Q: The target is phosphopantetheine adenylyltransferase from Buchnera aphidicola subsp. Acyrthosiphon pisum: MNKTAIYPGTFDPITYGHLDIITRATKIFDSITIAISNNFTKKPIFNLKERIELTRKVTLHLKNVKKILGFNDLLANLAKKEKANILIRGVRTIFDFDYEIKLAAINKQIYPDLDSIFLLSSKEVSFISSSFVKEIAKYKGDIKPYLPKEAHSALLRKLNNDSIK

The starting binder is a nanobody, numbered sequentially along its chain: QVQLQESGGGLVQAGGSLRLSCAASGSVSGINVTDWDRQAPGKQRELVATIYRDGSTEYADSVKGRFTISRDNAKNTVYLQMNSLKPEDTAVYYCNAFKELAEYVYRPYWGQGTQVTVSS

Co-folded model of the target and the binder:
């Protein structure tokens, strides 16, 4: 049975933390859908099309990534629409886990055939979040260790070209 | 489904030129982005050039000014004109397409690659 796994997130932008989880998922699942949230409440620095394009560029070498999509819905509804049985969640710290367990329970009530799988980031990248990286970049810190090449270049251009200067 | 076939690779001396072609067939409507990337032996794949549906283009810094990506919509073919070739341009060149299935829903397709060898 071929199972489609969905890896949802904001990806603003995609980081080595995200890429670590996607790479681990490709060793488990033959078909990965990366689902990019169109969540305006976080006020992302990149619009949805930009985040999709960056994710494409960064994951070109991962043939198991079969689809990249944007969504604005509950995760369980997205999974049902995509006929996916697995949500992939990255866990960076123990403090994330309480929230993720509650979310998984709610999602399973909505879509009983859906299971959540939690993948632990490697120690080297577990602290990396888009928010962390954007904060470092705002103060002109070196962000090359945290972002794939294309995402790194895009963030520098965005911060240099926007009124954030 | 979309099938991509690269051609135009070969052996060329440094300073020379080659033109790569990527012919798309099958259900080609909805292709939003086409890329050329390359992989040299023992190295990771590198994005070289991109052309979008609106005709805008992007290039890696390593090829900017030397390579030109273009499209012939009548032939469903994307070209990579490679001028002033250097030995470090030696690689297998791959064509990739990113097809829009619906608003904000995309599927990638990959070609099989064509070898480019640049001799000193």
């Amino acid at each position: 049975m071929n199972k489609t796994a969905i890896y949802p997130g904001t990806f603003d932008p995609i980081t080595y933390g995200h890429l670590d989880i996607i790479t681990r998922a490709t060793k488990i699942f033959d078909s990965i859908t990366i689902a990019i949230s169109n969540n305006f409440t976080k006020k992302p620095i990149f619009n949805l099309k930009e985040r999709i394009e960056l994710t494409r560029k960064v994951t070109l070498h991962l043939k198991n990534v079969k689809k990249i999509l944007g969504f604005n819905d509950l995760l369980a509804n997205l999974a049902k629409k995509e006929k996916a049985n697995i949500l992939i969640r990255g866990v960076r710290t123990i403090f994330d886990f309480d929230y993720e367990i509650k979310l998984a329970a709610i999602n399973k009530q909505i879509y009983p055939d859906l299971d959540s799988i939690f993948l632990l980031s490697s120690k080297e990248v577990s602290f990396i979040s888009s928010s962390f990286v954007k904060e470092i970049a705002k103060y002109k810190g070196d962000i090359k260790p945290y972002l794939p090449k294309e995402a790194h270049s895009a963030l520098l251009r965005k911060l240099n070209n926007d009124s954030i200067k | 489904q979309v099938q991509l076939q690269e051609s135009g690779g070969g052996l060329v001396q440094a300073g020379g030129s080659l033109r790569l072609s990527c012919a798309a067939s099958g259900s080609v409507s909805g292709i939003n982005v086409t890329d050329w990337d390359r992989q040299a032996p023992g190295k990771q794949r590198e994005l070289v050039a991109t052309i979008y549906r609106d005709g805008s283009t992007e290039y890696a810094d390593s090829v900017k000014g030397r390579f030109t990506i273009s499209r012939d919509n009548a032939k469903n073919t994307v070209y990579l004109q490679m001028n002033s070739l250097k030995p470090e341009d030696t690689a297998v060149y791959y064509c990739n397409a990113f097809k829009e299935l619906a608003e904000y829903v995309y599927r990638p397709y990959w070609g099989q690659g064509t070898q480019v060898t640049v001799s000193s």

Where do they meet?

A: On a lysine-rich patch of the target: a helix bearing Leu48, Lys49, Ile52, Glu53, Arg56 and Lys57, a loop with Leu60, Lys63 and Lys66, and a strand from Lys67 to Gly70. Every structure and binding outcome here is computed, not measured.

Q: The first candidate edits the binder's CDR3: tyrosine 104 to glycine and valine 105 to glutamate. Tyr104 rests on the target's Leu48, Lys49 and Ile52, with a backbone hydrogen bond to Gly70, while Val105 touches Lys67 and Leu69. What happens?

A: It is predicted to bind far worse, with no reliable placement on the target. Either edit could be responsible.

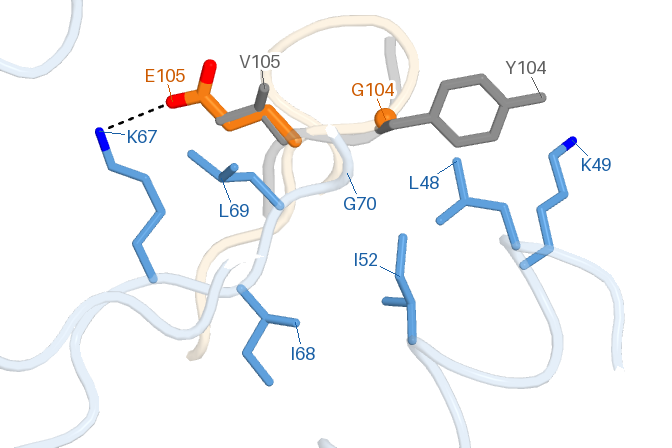
Tyrosine 104 to glycine and valine 105 to glutamate near target Ile52 and Lys67, with old side chains gray, new ones orange and target residues blue. In every panel, a dashed line is a polar contact in that particular model; only those that persist from model to model count as bonds in the text.

Q: And tyrosine 104 to glycine alone?

A: That is expected to hurt badly, again leaving the pose uncertain. Glycine removes the ring covering the target's helix, and its flexibility probably loosens the backbone pairing too.

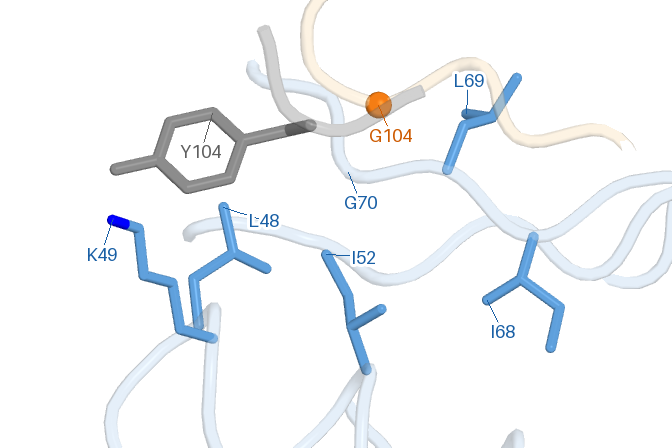
Tyrosine 104 to glycine, overlaid on the earlier pose by target Leu48, Lys49 and Ile52.

Q: What about valine 33 to histidine with asparagine 96 to valine? In CDR1, Val33 lies against the target's Arg56; in CDR3, Asn96 grazes Leu60.

A: The pair is predicted to be very damaging. No dependable complex emerges, and the two effects cannot be separated.

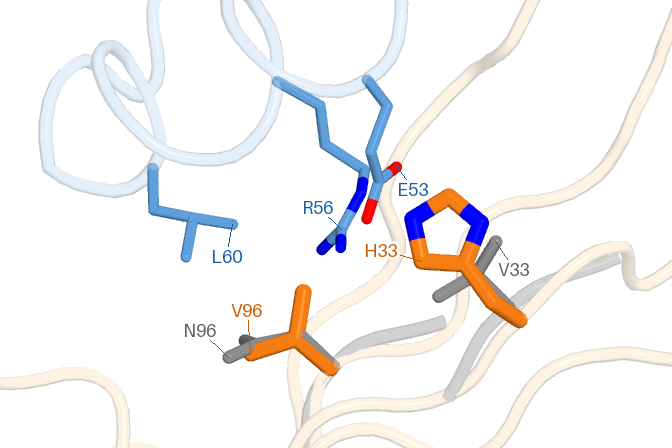
Valine 33 to histidine and asparagine 96 to valine, overlaid on the earlier pose by target Arg56 and Leu60.

Q: Glu58 in CDR2 forms a salt bridge with the target's Lys57, and Arg107 in CDR3 sits near the like-charged Lys67. How do glutamate 58 to aspartate and arginine 107 to valine fare?

A: Predicted binding is much worse, with no settled pose. The shorter aspartate may fall short of Lys57, though valine could also be responsible.

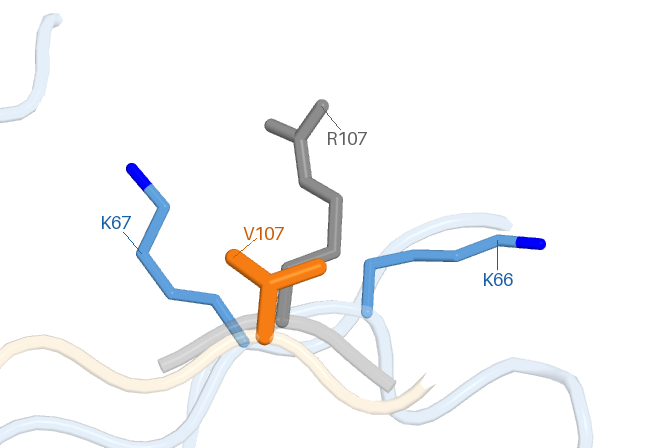
Arginine 107 to valine near target Lys66 and Lys67.

Q: And at those same positions, glutamate 58 to tyrosine with arginine 107 to isoleucine?

A: This too is expected to hurt greatly and gives no trustworthy pose. Both candidates alter the salt-bridging glutamate and put a branched, nonpolar residue near lysines, so either explanation fits.

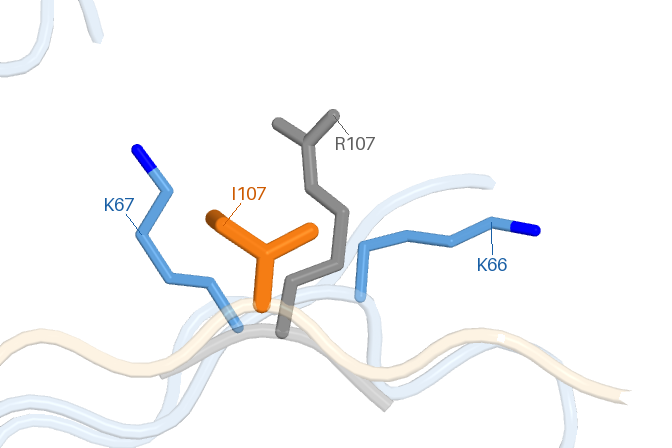
Arginine 107 to isoleucine near target Lys66 and Lys67.

Q: Phe98 in CDR3 nestles against the target's Ile52, Arg56 and Ile68. What does phenylalanine 98 to isoleucine do?

A: It is predicted to be highly damaging, leaving the binder without a clear position. Isoleucine is still hydrophobic, but probably cannot span helix and strand as the flat ring does.

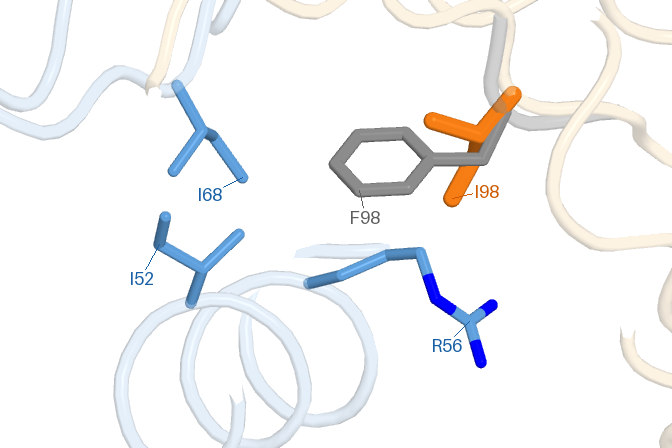
Phenylalanine 98 to isoleucine, overlaid on the earlier pose by target Ile52, Arg56 and Ile68.

Q: What of threonine 34 to isoleucine, at a CDR1 position with no lasting target contact?

A: The candidate is predicted to bind far worse, and its placement is unreliable. Contacts don't explain this; the edit might disturb the support for neighboring Val33 and Asp35.

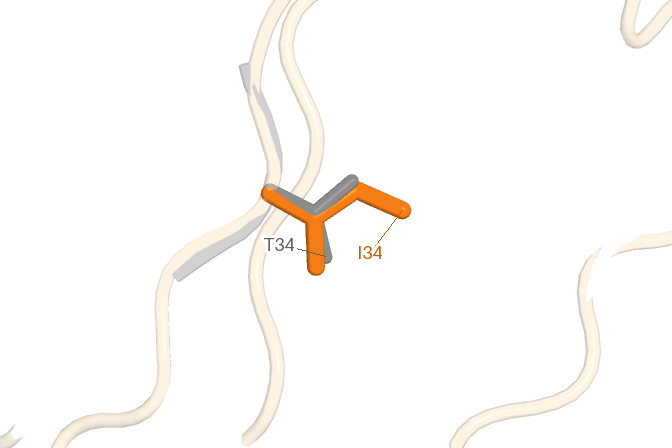
Threonine 34 to isoleucine, overlaid on the earlier pose, with no target residue close enough to draw.

Q: Tyr52 in CDR2 leans on the target's Glu53 and hydrogen-bonds to it. How about tyrosine 52 to phenylalanine?

A: It is expected to hurt severely, and no convincing pose remains. Only the hydroxyl is removed, which suggests that its hydrogen bond matters.

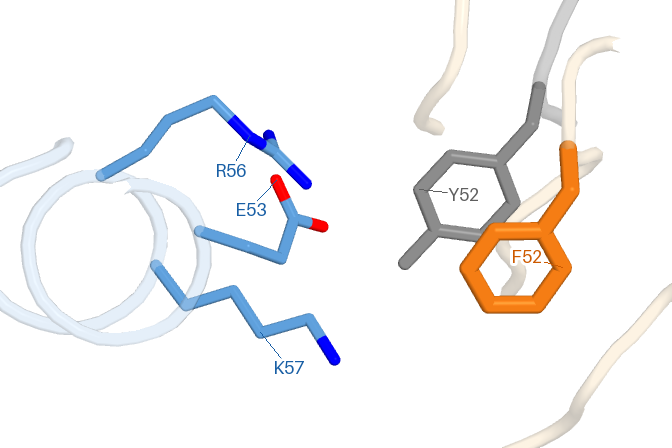
Tyrosine 52 to phenylalanine, overlaid on the earlier pose by target Glu53, Arg56 and Lys57.

Q: The working design is still the starting one, with Val105 on the target's Lys67 and Leu69, and Arg107 near Lys67. What follows from valine 105 to glutamate with arginine 107 to glutamine?

A: This candidate is predicted to bind far better and becomes the working design. Glu105 keeps both contacts and adds a salt bridge to Lys67, despite lying near the target's acidic Glu82. Neutral Gln107 just brushes Lys66. Trading repulsion for attraction at Lys67 is a plausible cause, though neither edit is isolated. The first candidate also had Glu105, but losing Tyr104 is enough to account for that result.

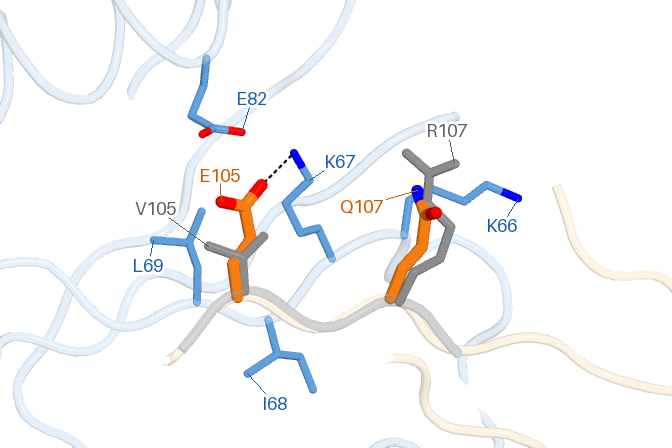
Valine 105 to glutamate and arginine 107 to glutamine near target Lys66, Lys67, Leu69 and Glu82.

Q: On that working design, what about valine 33 to tyrosine with proline 108 to valine? Val33 touches the target's Arg56, and Pro108 in CDR3 touches Lys66.

A: Together they are predicted to bind worse and are not kept. Both contacts survive, and Val108 and Gln107 gain hydrogen bonds to Lys66's backbone. However, the binder's framework Trp110 loses its hydrogen bond to Leu60's backbone and rests against that residue instead. That loss or tyrosine's bulk may outweigh the gains.

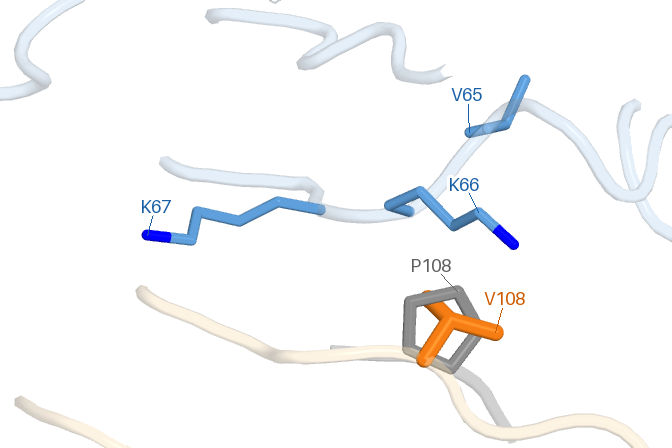
Proline 108 to valine near target Val65, Lys66 and Lys67.

Q: Asp35 in CDR1 makes a salt bridge with the target's Arg56. What comes of aspartate 35 to glutamate?

A: It is predicted to be strongly damaging. Glu35 keeps the bridge and reaches Leu60, but the binder's Val33 comes off Arg56 and Tyr52 stops leaning on Glu53. The extra length seems to push its neighbors away from the helix.

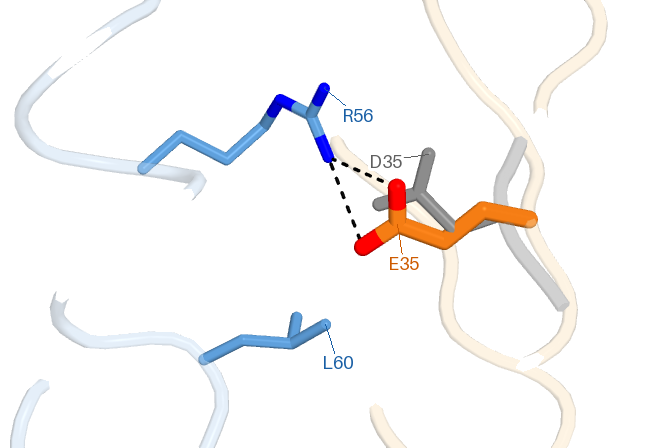
Aspartate 35 to glutamate near target Arg56 and Leu60.

Q: With Glu105 and Gln107 in place, how does tyrosine 104 to glycine fare? The ring still covers the target's Leu48, Lys49 and Ile52.

A: It is again expected to hurt badly, with no firm pose. The improved charge pairing apparently cannot replace that packing.

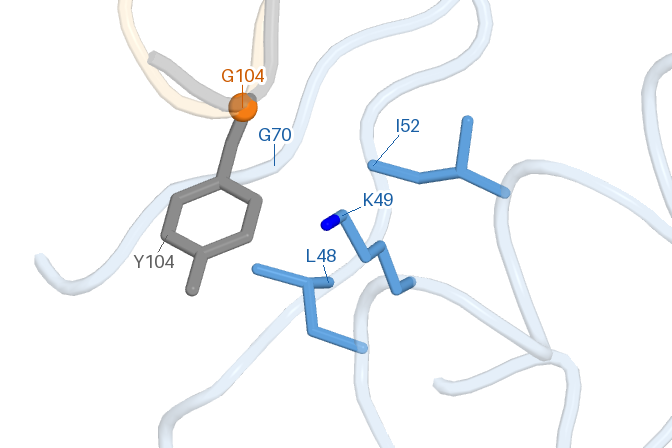
Tyrosine 104 to glycine near target Leu48, Lys49, Ile52 and Gly70.

Q: Tyr106 in CDR3 touches the target's Ile52 and pairs its backbone with Ile68. And tyrosine 106 to tryptophan?

A: The candidate is predicted to bind much worse. Trp106 keeps both interactions and reaches Arg56, but the binder's Phe98 loses touch with Ile52, suggesting that the larger ring crowds it out. Framework Arg45 also moves away from the target's like-charged Lys63, seemingly too little to compensate.

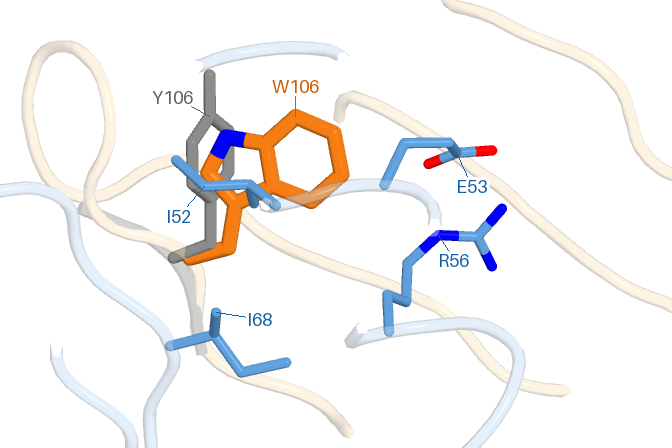
Tyrosine 106 to tryptophan near target Ile52, Arg56 and Ile68.

Q: What about valine 33 to aspartate, where valine lies against the target's Arg56?

A: It is predicted to be very damaging, and the pose becomes uncertain. An acid might seem to suit arginine, but the binder's Asp35 already pairs with it and the target's acidic Glu53 is nearby. A small nonpolar side chain probably fits better.

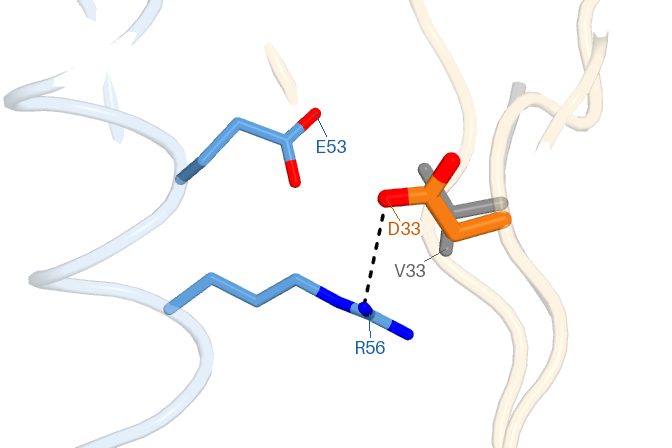
Valine 33 to aspartate near target Glu53 and Arg56.

Q: And proline 108 to arginine, where proline rests on the target's Lys66?

A: This is predicted to be advantageous and joins the working design. Arg108 hydrogen-bonds to the backbones of Lys66 and Arg56 and lies along Arg56 and Leu60, while the binder's framework Asp37 gains contact with Leu60. Unlike proline, arginine has a backbone NH to donate. Valine made the Lys66 bond too, though alongside another edit, so arginine's long reach may add to the benefit, despite its like charge with Arg56.

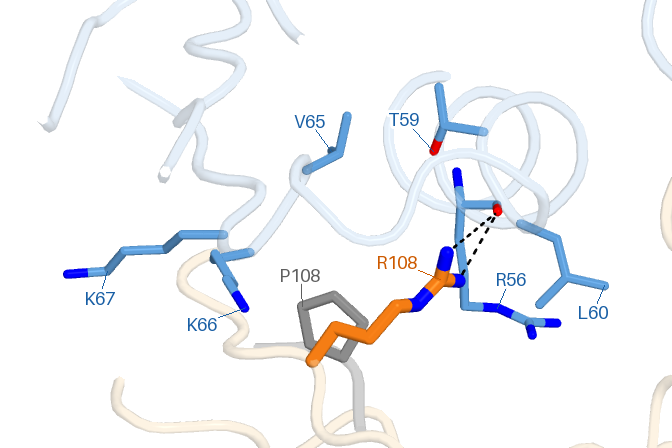
Proline 108 to arginine near target Arg56, Leu60 and Lys66.

Q: Which design is best overall?

A: The one carrying Glu105, Gln107 and Arg108, which is predicted to bind far better than the start, with a confidently modelled interface: QVQLQESGGGLVQAGGSLRLSCAASGSVSGINVTDWDRQAPGKQRELVATIYRDGSTEYADSVKGRFTISRDNAKNTVYLQMNSLKPEDTAVYYCNAFKELAEYEYQRYWGQGTQVTVSS

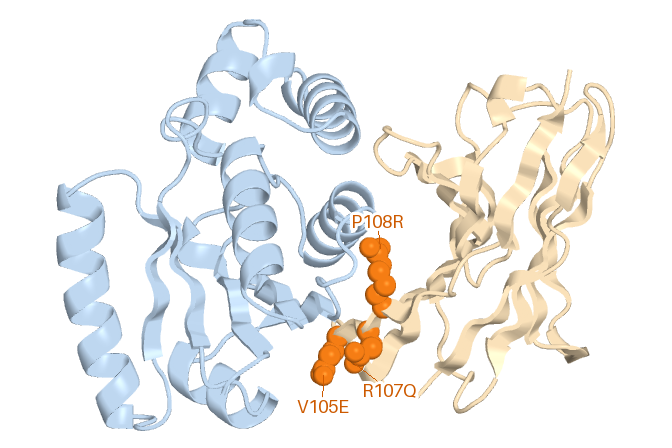
The final complex, target pale blue and binder pale orange, with side chains that differ from the start as orange spheres.

Q: So what does this target want from a binder?

A: The predictions favor a CDR3 that pairs its backbone with the target's Lys66, Ile68 and Gly70, while binder Phe98, Tyr104 and Tyr106 surround Ile52 with aromatic rings. Along the helix, they favor the short acid Asp35 and small Val33 at Arg56, Tyr52's hydroxyl at Glu53 and, less certainly, Glu58 at Lys57. Near the target's Lys67, they favor an acid at binder position 105 together with a neutral polar residue at 107. At 108, they favor arginine reaching back to the helix.

They disfavor stripping the rings from 98 or 104, enlarging 35 or 106, placing an acid at 33, and swapping Thr34 for isoleucine even though it makes no steady contact. Added contacts are not expected to help when they displace the ones already there.